Side-chain swaps in a nanobody against a HEAT repeat protein

The target is a HEAT repeat domain-containing protein from Bacteroidota, possibly a single domain of it, with this sequence: MDLRERLSDRIHIEDIHEILRYVQGSQKRKSELYGLIFDPDETIGYQALWACSHFSADENKWLYDKQDELINEILVCKHPGKRRLLLNLLLRQPQANPPRVDFLNFCLDRMLSAKELPGVQTLCMKLGYELCRPIPELLQEYKTLLDLAEPDLLQISLRTVRKNILKKIR

The binder is a nanobody that starts from this sequence: QLQLVESGGGLVQAGGSLRLSCTASGSVRAGGWFRQGPGKEREFVASIYSFTDETYYADSVKGRFTISRDNAKNTLYLQMNSLKSEDTAVYYCAASRHFFLLGRFPHWGKGTRVTVSS

In silico complex, binder last:
């Protein structure tokens, strides 16, 4: 299978399942698919990400040592759909302790930004929690930030995520 | 209000070293140094946070400058080595009582002048 050629055209869920079977158990093939996330062609990059987002729990562990590169791409990415998929991929990973300050600041800045899609806002809020929770003083400031956010000004999905996170912090 | 007082600026020869200090009137959770050269906008130099050992630097100063802190004295430091004429600027200390800056530091010192002669 030529992954780059395959991802150049519109794909569907059946194509994703075929791609996942092709890369499963092969570090070389997974590296090829992963590298295509950074392809200059945004269609290829987006569809490679979409395929990676469907990794099984076991295959997803292969991505655990890619976090710095994925974070670097999130910080510079201008495509909202790609950013959402990158953030979702990161959420499936154990987070660094202590967190990278640039990524933490990105998440906290964007989770309440009206310029971001609601899906990006909710992922940033979830990641903000995961990044803060191992460090009690950091988590306390995160809780204060959520308590001060006016719920009536939040999108409905974001309001639900906020409420659920506040329950976990108690 | 958190007050910040810089010291340690002065005239230094190119290739030399200088250490800046910034004493805060209270505890600081996030701190940084910024500078403004002649005819330029203020630019980021370095930052440090109390929850991590990581420090952050502008590319122009990486490997030459080191930010550090002494929590007992509420003091931030900037060790500047291998100074160049391009480093000539007014250096500003910035700080927050909070970890989350949300785009900018809320407290600033008045600055200390550093002049690097060739």
């Amino acid at each position: 299978m030529d992954l780059r050629e395959r991802l150049s055209d519109r794909i569907h869920i059946e194509d994703i399942h075929e791609i996942l079977r092709y890369v499963q158990g092969s570090q070389k093939r997974k590296s090829e698919l992963y590298g295509l996330i950074f392809d200059p062609d945004e269609t290829i990059g987006y569809q490679a990400l979409w395929a990676c987002s469907h990794f099984s729990a076991d295959e997803n562990k292969w991505l655990y040592d890619k976090q710095d590169e994925l974070i670097n791409e999130i910080l510079v990415c201008k495509h909202p759909g790609k950013r959402r998929l990158l953030l979702n991929l990161l959420l499936r990973q154990p987070q660094a302790n202590p967190p990278r300050v640039d990524f933490l600041n990105f998440c906290l800045d964007r989770m309440l930004s009206a310029k971001e899609l609601p899906g990006v806002q909710t992922l940033c809020m979830k990641l903000g929690y995961e990044l803060c929770r191992p460090i009690p003083e950091l988590l306390q400031e995160y809780k204060t930030l959520l308590d001060l956010a006016e719920p009536d000004l939040l999108q409905i999905s974001l309001r639900t995520v906020r409420k659920n996170i506040l329950k976990k912090i108690r | 209000q958190l007050q910040l007082v810089e010291s340690g600026g002065g005239l230094v020869q190119a290739g030399g070293s200088l250490r800046l200090s910034c004493t805060a009137s209270g505890s600081v959770r996030a701190g940084g140094w910024f500078r403004q050269g002649p005819g330029k906008e203020r630019e980021f130099v370095a930052s440090i946070y109390s929850f991590t050992d990581e420090t952050y630097y502008a590319d122009s100063v990486k490997g030459r400058f080191t930010i550090s802190r002494d929590n007992a004295k509420n003091t931030l430091y900037l060790q500047m080595n291998s100074l160049k004429s391009e480093d000539t600027a007014v250096y500003y200390c910035a700080a927050s009582r909070h970890f989350f800056l949300l785009g900018r530091f809320p407290h600033w010192g008045k600055g200390t002048r550093v002049t690097v002669s060739s």

The target's site combines helices and loops. Its hydrophobic surface includes Val101, Leu104, Leu108, Leu138 and Leu145 in helices, and Pro98, Pro99 and Ile135 in loops. The helices also present polar Asn105 and acidic Asp109, Glu137 and Glu141.

Numbering runs sequentially along each chain and follows no antibody scheme. Every structure and binding effect described here is computed, not measured. Each variant is built on, and compared with, the best design so far, called the reference.

What happens on changing the binder's histidine 98, which rests against target Glu141, to arginine? Predicted affinity increases, and this variant becomes the reference. Arg98 lies against the same glutamate, so the contacts alone do not explain the gain. A plausible reason is charge: histidine is mostly neutral at physiological pH, whereas arginine stays positive and suits an acidic neighbourhood.

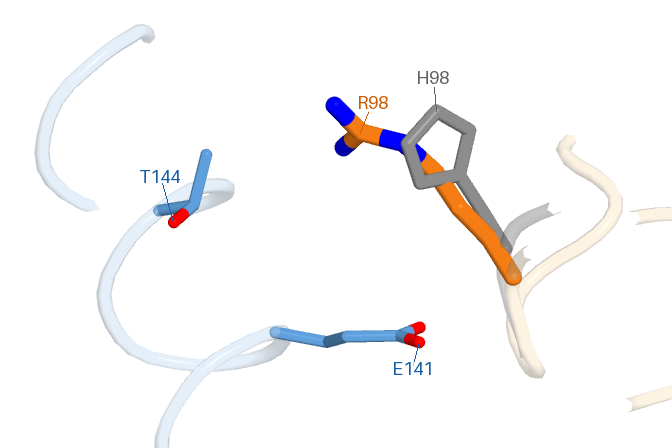
Histidine 98 to arginine, with the old side chain in gray, the new one in orange, and target Glu141 and Thr144 in blue. These views use one predicted model apiece and draw its polar contacts as dashes; the discussion ignores those that don't recur across predictions.

Would changing phenylalanine 100 to arginine do the same? This binder ring touches target Leu104, Leu108, Cys132, Leu138, Glu141 and Tyr142, and its backbone hydrogen-bonds to Glu141. The swap is predicted to impair binding severely, so Phe100 stays. No reliable pose emerges, but the likely problem is that a largely hydrophobic patch cannot repay the cost of stripping water from a charged group.

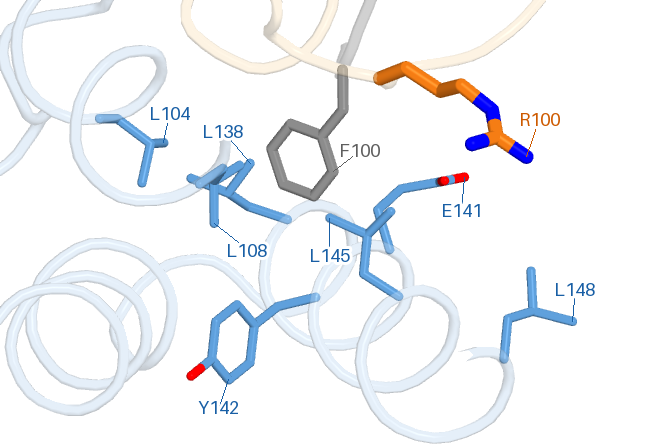
Phenylalanine 100 to arginine, shown with target residues including Leu104, Leu108, Leu138 and Tyr142.

How does the binder respond to changing phenylalanine 99 to serine? Phe99 lies against target Glu137, Leu138 and Glu141, with a backbone hydrogen bond to Glu141. Predicted affinity increases, and Ser99 joins Arg98 in the reference. Serine keeps the backbone bond and adds hydrogen bonds to Glu137 and Glu141, suggesting that a hydroxyl suits these carboxylates better than a ring does.

Shifts elsewhere may contribute. Binder Phe51 gains target Leu104, binder Leu102 gains target Leu108, and the backbone of binder Leu101 bonds to target Asn105. Meanwhile, binder Phe51, Arg98 and Phe100 ease away from target Pro98, Glu141 and Leu138, respectively.

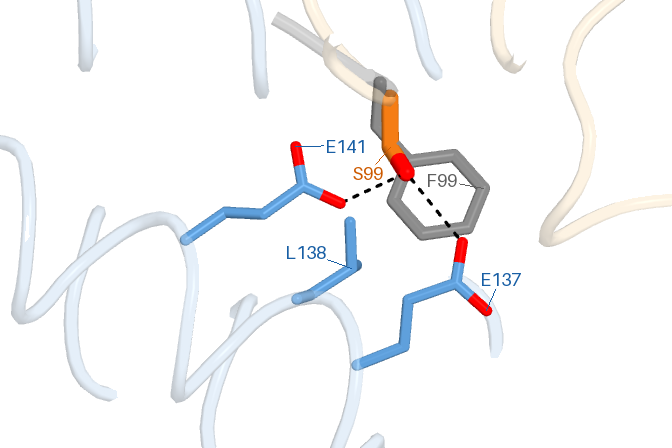
Phenylalanine 99 to serine, beside target Glu137, Leu138 and Glu141.

Binder Tyr56 sits against target Val101 and hydrogen-bonds to its backbone, so what follows from changing tyrosine 56 to tryptophan? Predicted affinity decreases, and the reference keeps tyrosine. Trp56 touches target Val101 and Asp102 but lacks the hydrogen bond, and the backbone bond from binder Gly103 to target Asp109 also disappears. The larger ring apparently does not make up for these polar losses.

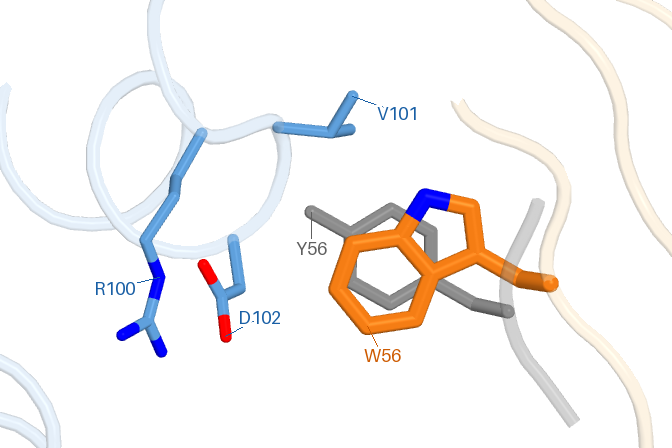
Tyrosine 56 to tryptophan, near target Arg100, Val101 and Asp102.

What does adding a side chain do, as in glycine 103 to tyrosine? Binder Gly103 reaches target Asp109 through a backbone hydrogen bond. The swap is predicted to impair binding and is not kept. Tyr103 finds no steady partner, binder Leu101 loses its bond to target Asn105, and binder Phe100 trades target Leu145 for Leu138. Glycine's small size and flexibility may let this loop bring its backbone close to the target.

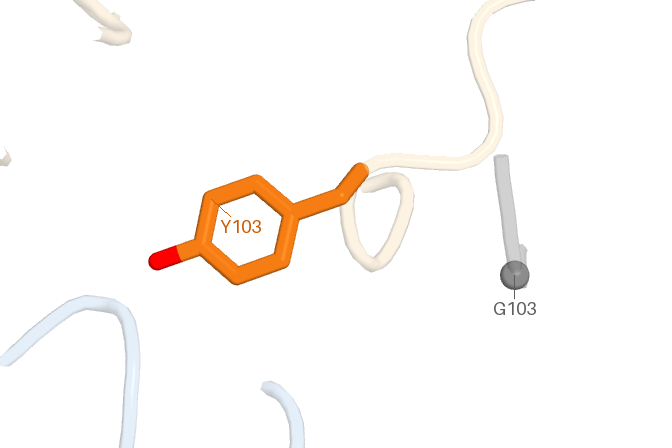
Glycine 103 to tyrosine, with the old binder laid onto the new pose and no target residue near enough to draw.

Binder Glu54 has no lasting contact with the target; what is the effect of changing glutamate 54 to aspartate? Predicted affinity is about the same, and the reference stands. Asp54 has no steady partner either, so shortening the side chain while keeping its charge probably changes little that the target encounters.

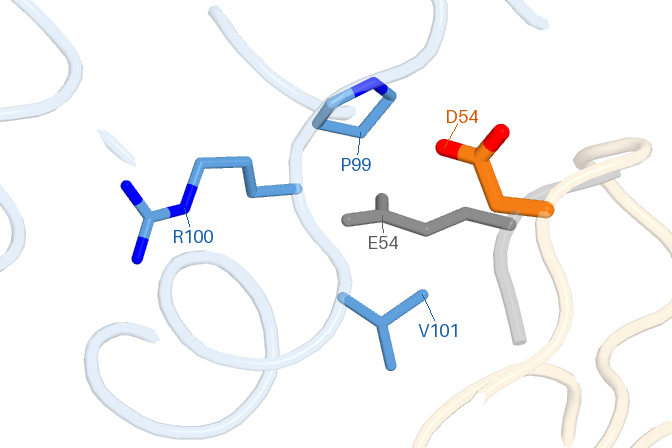
Glutamate 54 to aspartate, shown with target Pro99, Arg100 and Val101.

What if glutamate 54 to lysine is paired with arginine 98 to phenylalanine? In the reference, binder Glu54 has no steady partner, and binder Arg98 only grazes target Glu141 and Leu145. Predicted binding is essentially unchanged, and neither swap is adopted. Lys54 remains unengaged, while Phe98 settles against target Glu141 and Thr144. New packing might offset the lost charge at position 98, though the effects of the two swaps cannot be separated.

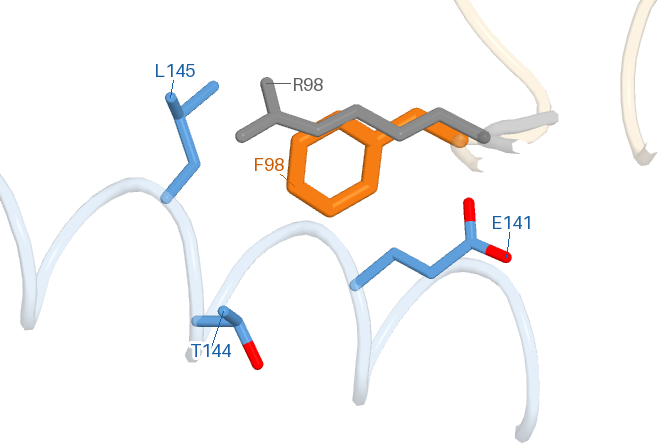
Arginine 98 to phenylalanine, with target Glu141, Thr144 and Leu145.

How does arginine 98 to phenylalanine fare alongside phenylalanine 100 to tryptophan? Binder Arg98 skims target Glu141 and Leu145, while binder Phe100 presses against both and against target Leu108. Predicted affinity decreases sharply, leaving the reference as it is. The variant cannot be placed on the target with confidence. Since Phe98 is tolerated in the previous pairing, suspicion falls on the bulk of Trp100, although that swap is not tested alone.

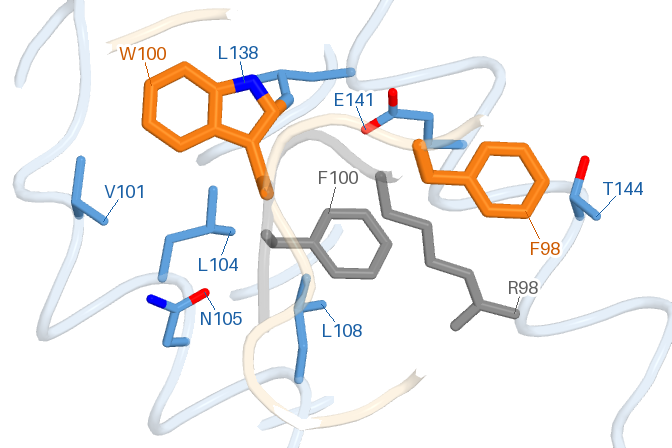
Arginine 98 to phenylalanine and phenylalanine 100 to tryptophan, with target residues including Leu104, Leu108, Glu141 and Thr144.

Binder Tyr49 leans on target Val101; what comes of changing tyrosine 49 to methionine? This is predicted to impair binding greatly, and the reference is unchanged. There is no trustworthy pose from which to read new contacts. Methionine is hydrophobic but slender and flexible, so the position may need the broad, rigid face of a ring, either to cover the valine or to support nearby binder residues.

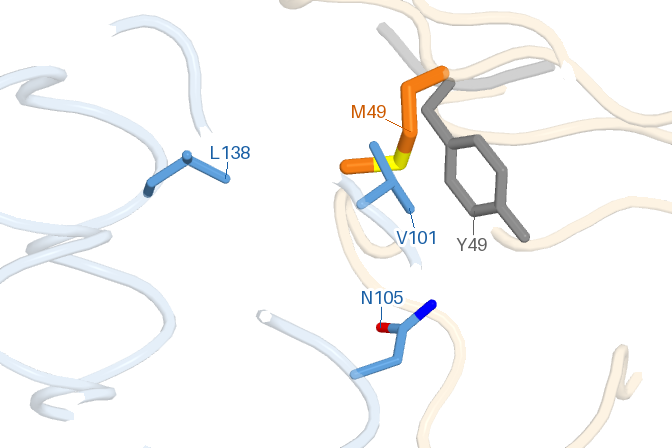
Tyrosine 49 to methionine, with target Val101, Asn105 and Leu138.

What happens when a side chain is removed, as in leucine 102 to glycine? Binder Leu102 nestles against target Leu108 and Leu145. Predicted affinity decreases steeply, so leucine stays. Gly102 merely brushes target Asn105. Binder Phe100 gains a backbone bond to target Glu141, but binder Ser99 loses its side-chain bond to that residue, and binder Phe51 and Leu101 lose their holds on target Leu104 and Asn105, respectively. Leucine probably acts as a hydrophobic anchor that also steadies its neighbours.

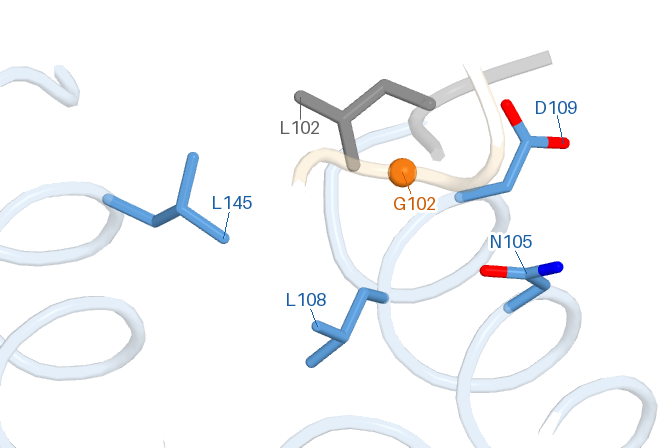
Leucine 102 to glycine, with target Asn105, Leu108, Asp109 and Leu145.

How do arginine 29 to lysine and phenylalanine 100 to tyrosine act together? Binder Arg29 lies along target Glu137 and forms salt bridges with it and Glu141, while binder Phe100 meets target Leu108, Glu141 and Leu145. Predicted affinity holds roughly level, and the reference is retained. Both new residues reproduce the old contacts, though binder Gly103 loses its bond to target Asp109. Keeping the positive charge and the six-membered aromatic ring seems to preserve what matters.

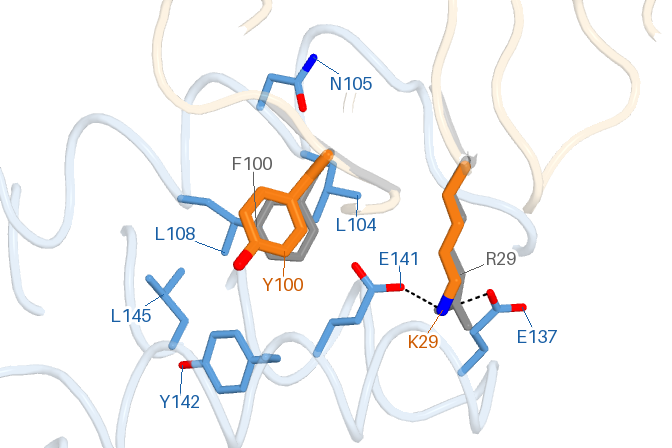
Arginine 29 to lysine and phenylalanine 100 to tyrosine, with target residues including Leu108, Glu137, Glu141 and Leu145.

What results from tyrosine 49 to tryptophan combined with leucine 101 to valine? Binder Tyr49 contacts target Val101, and binder Leu101 bonds through its backbone to target Asn105. The pair is predicted to improve binding, and both swaps enter the reference. Trp49 still contacts the target's Val101, and the binder's own Val101 keeps the backbone bond, so the contacts offer no explanation. A broader ring may pack more fully, or valine may stiffen the loop, but neither can be credited alone.

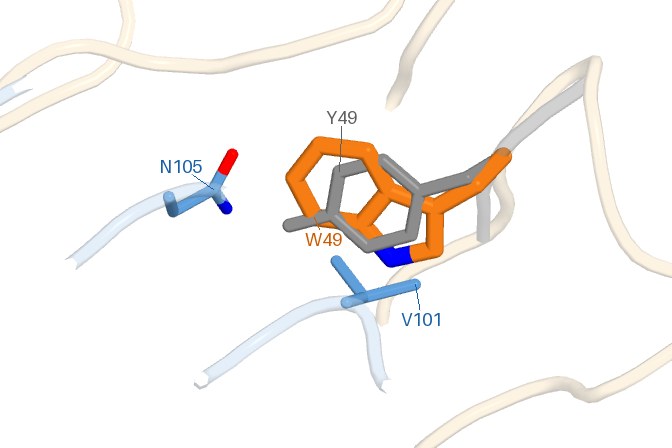
Tyrosine 49 to tryptophan, beside target Val101 and Asn105.

With binder Phe100 still against target Leu108, Glu141 and Leu145, what does changing phenylalanine 100 to glutamine do? Predicted affinity decreases greatly, and phenylalanine is kept. The modelled placement is too uncertain to interpret. Because glutamine is neutral, charge alone is unlikely to account for the earlier arginine result; losing the hydrophobic ring is the more likely common cause.

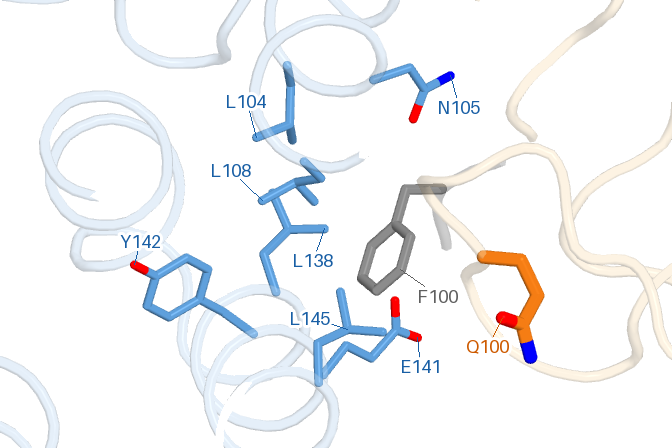
Phenylalanine 100 to glutamine, with target residues including Leu108, Glu141 and Leu145.

What about valine 101 to glutamine together with leucine 102 to tyrosine? The binder's Val101 makes a backbone bond to target Asn105, and its Leu102 sits against target Leu108 and Leu145. The variant is predicted to impair binding heavily and is set aside. It yields no dependable pose. Tyrosine may fit poorly against the target's leucines, or glutamine may alter the loop's shape, and either or both could be responsible.

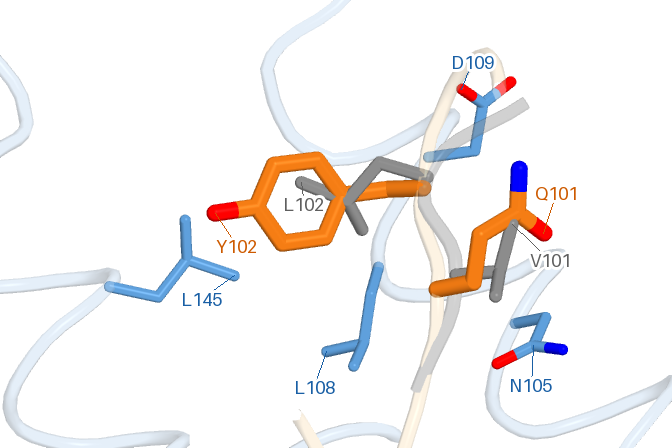
Valine 101 to glutamine and leucine 102 to tyrosine, with target Asn105, Leu108, Asp109 and Leu145.

How does the binder take arginine 29 to serine with phenylalanine 100 to histidine? Its Arg29 forms salt bridges with target Glu137 and Glu141, and its Phe100 touches target Leu108, Glu141 and Leu145. Predicted affinity decreases by a wide margin, and the reference stands. No pose is convincing enough to show contacts. Serine cannot form salt bridges, and histidine is smaller and more polar than phenylalanine, so both swaps plausibly cost something, in unknown shares.

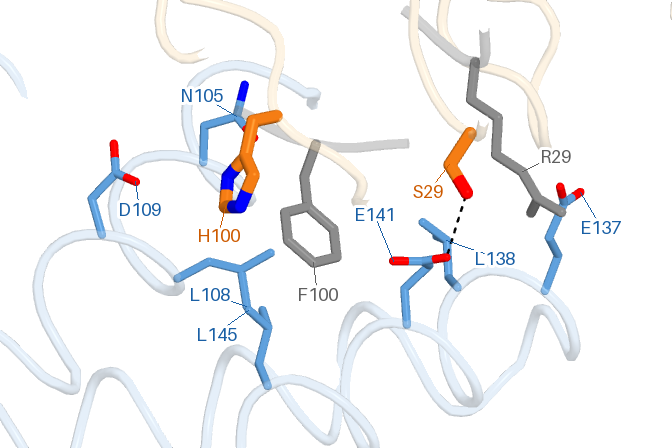
Arginine 29 to serine and phenylalanine 100 to histidine, with target residues including Leu108, Glu137, Glu141 and Leu145.

The best design overall carries histidine 98 to arginine, phenylalanine 99 to serine, tyrosine 49 to tryptophan and leucine 101 to valine. Its predicted affinity is far above that of the start, and its interface is modelled with confidence. Its sequence is: QLQLVESGGGLVQAGGSLRLSCTASGSVRAGGWFRQGPGKEREFVASIWSFTDETYYADSVKGRFTISRDNAKNTLYLQMNSLKSEDTAVYYCAASRRSFVLGRFPHWGKGTRVTVSS

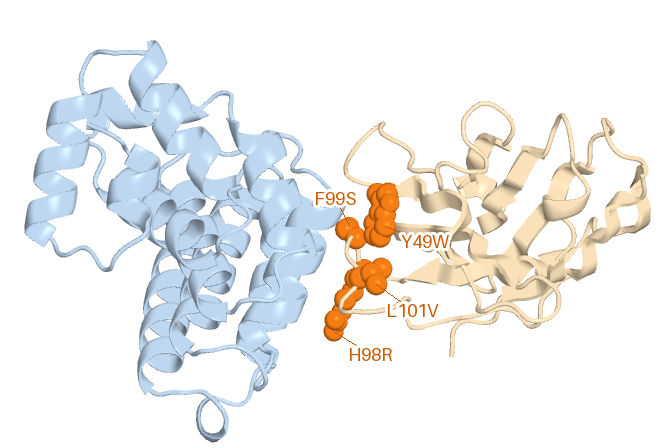
The whole final complex, with the target in pale blue, the binder in pale orange and the side chains that differ from the start as orange spheres.

Against this target, the predictions favor a hydrophobic centre in which binder Phe100 and Leu102 cover target Leu108 and Leu145. Position 100 appears to need a ring of phenylalanine's size, with tyrosine tolerated in the pairing tried. Around target Val101, they favor an aromatic residue at binder position 49 and tyrosine at 56, with Trp49 and the binder's Val101 supported only as a pair. Binder Phe51 and Thr52 extend the interface onto the target's loops, though neither is varied.

Facing target Glu137 and Glu141, the predictions favor a small hydrogen-bond donor at binder position 99 and probably a positive charge at 29. Arginine is preferred to histidine at 98, while position 54 appears permissive. The binder's backbone at 101 and 103 reaches target Asn105 and Asp109, an arrangement that glycine at 103 seems to help. The predictions argue against strongly polar or charged side chains at 100 and probably oversized ones, against removing the ring at 49 or the leucine at 102, and against added bulk at 56 or 103.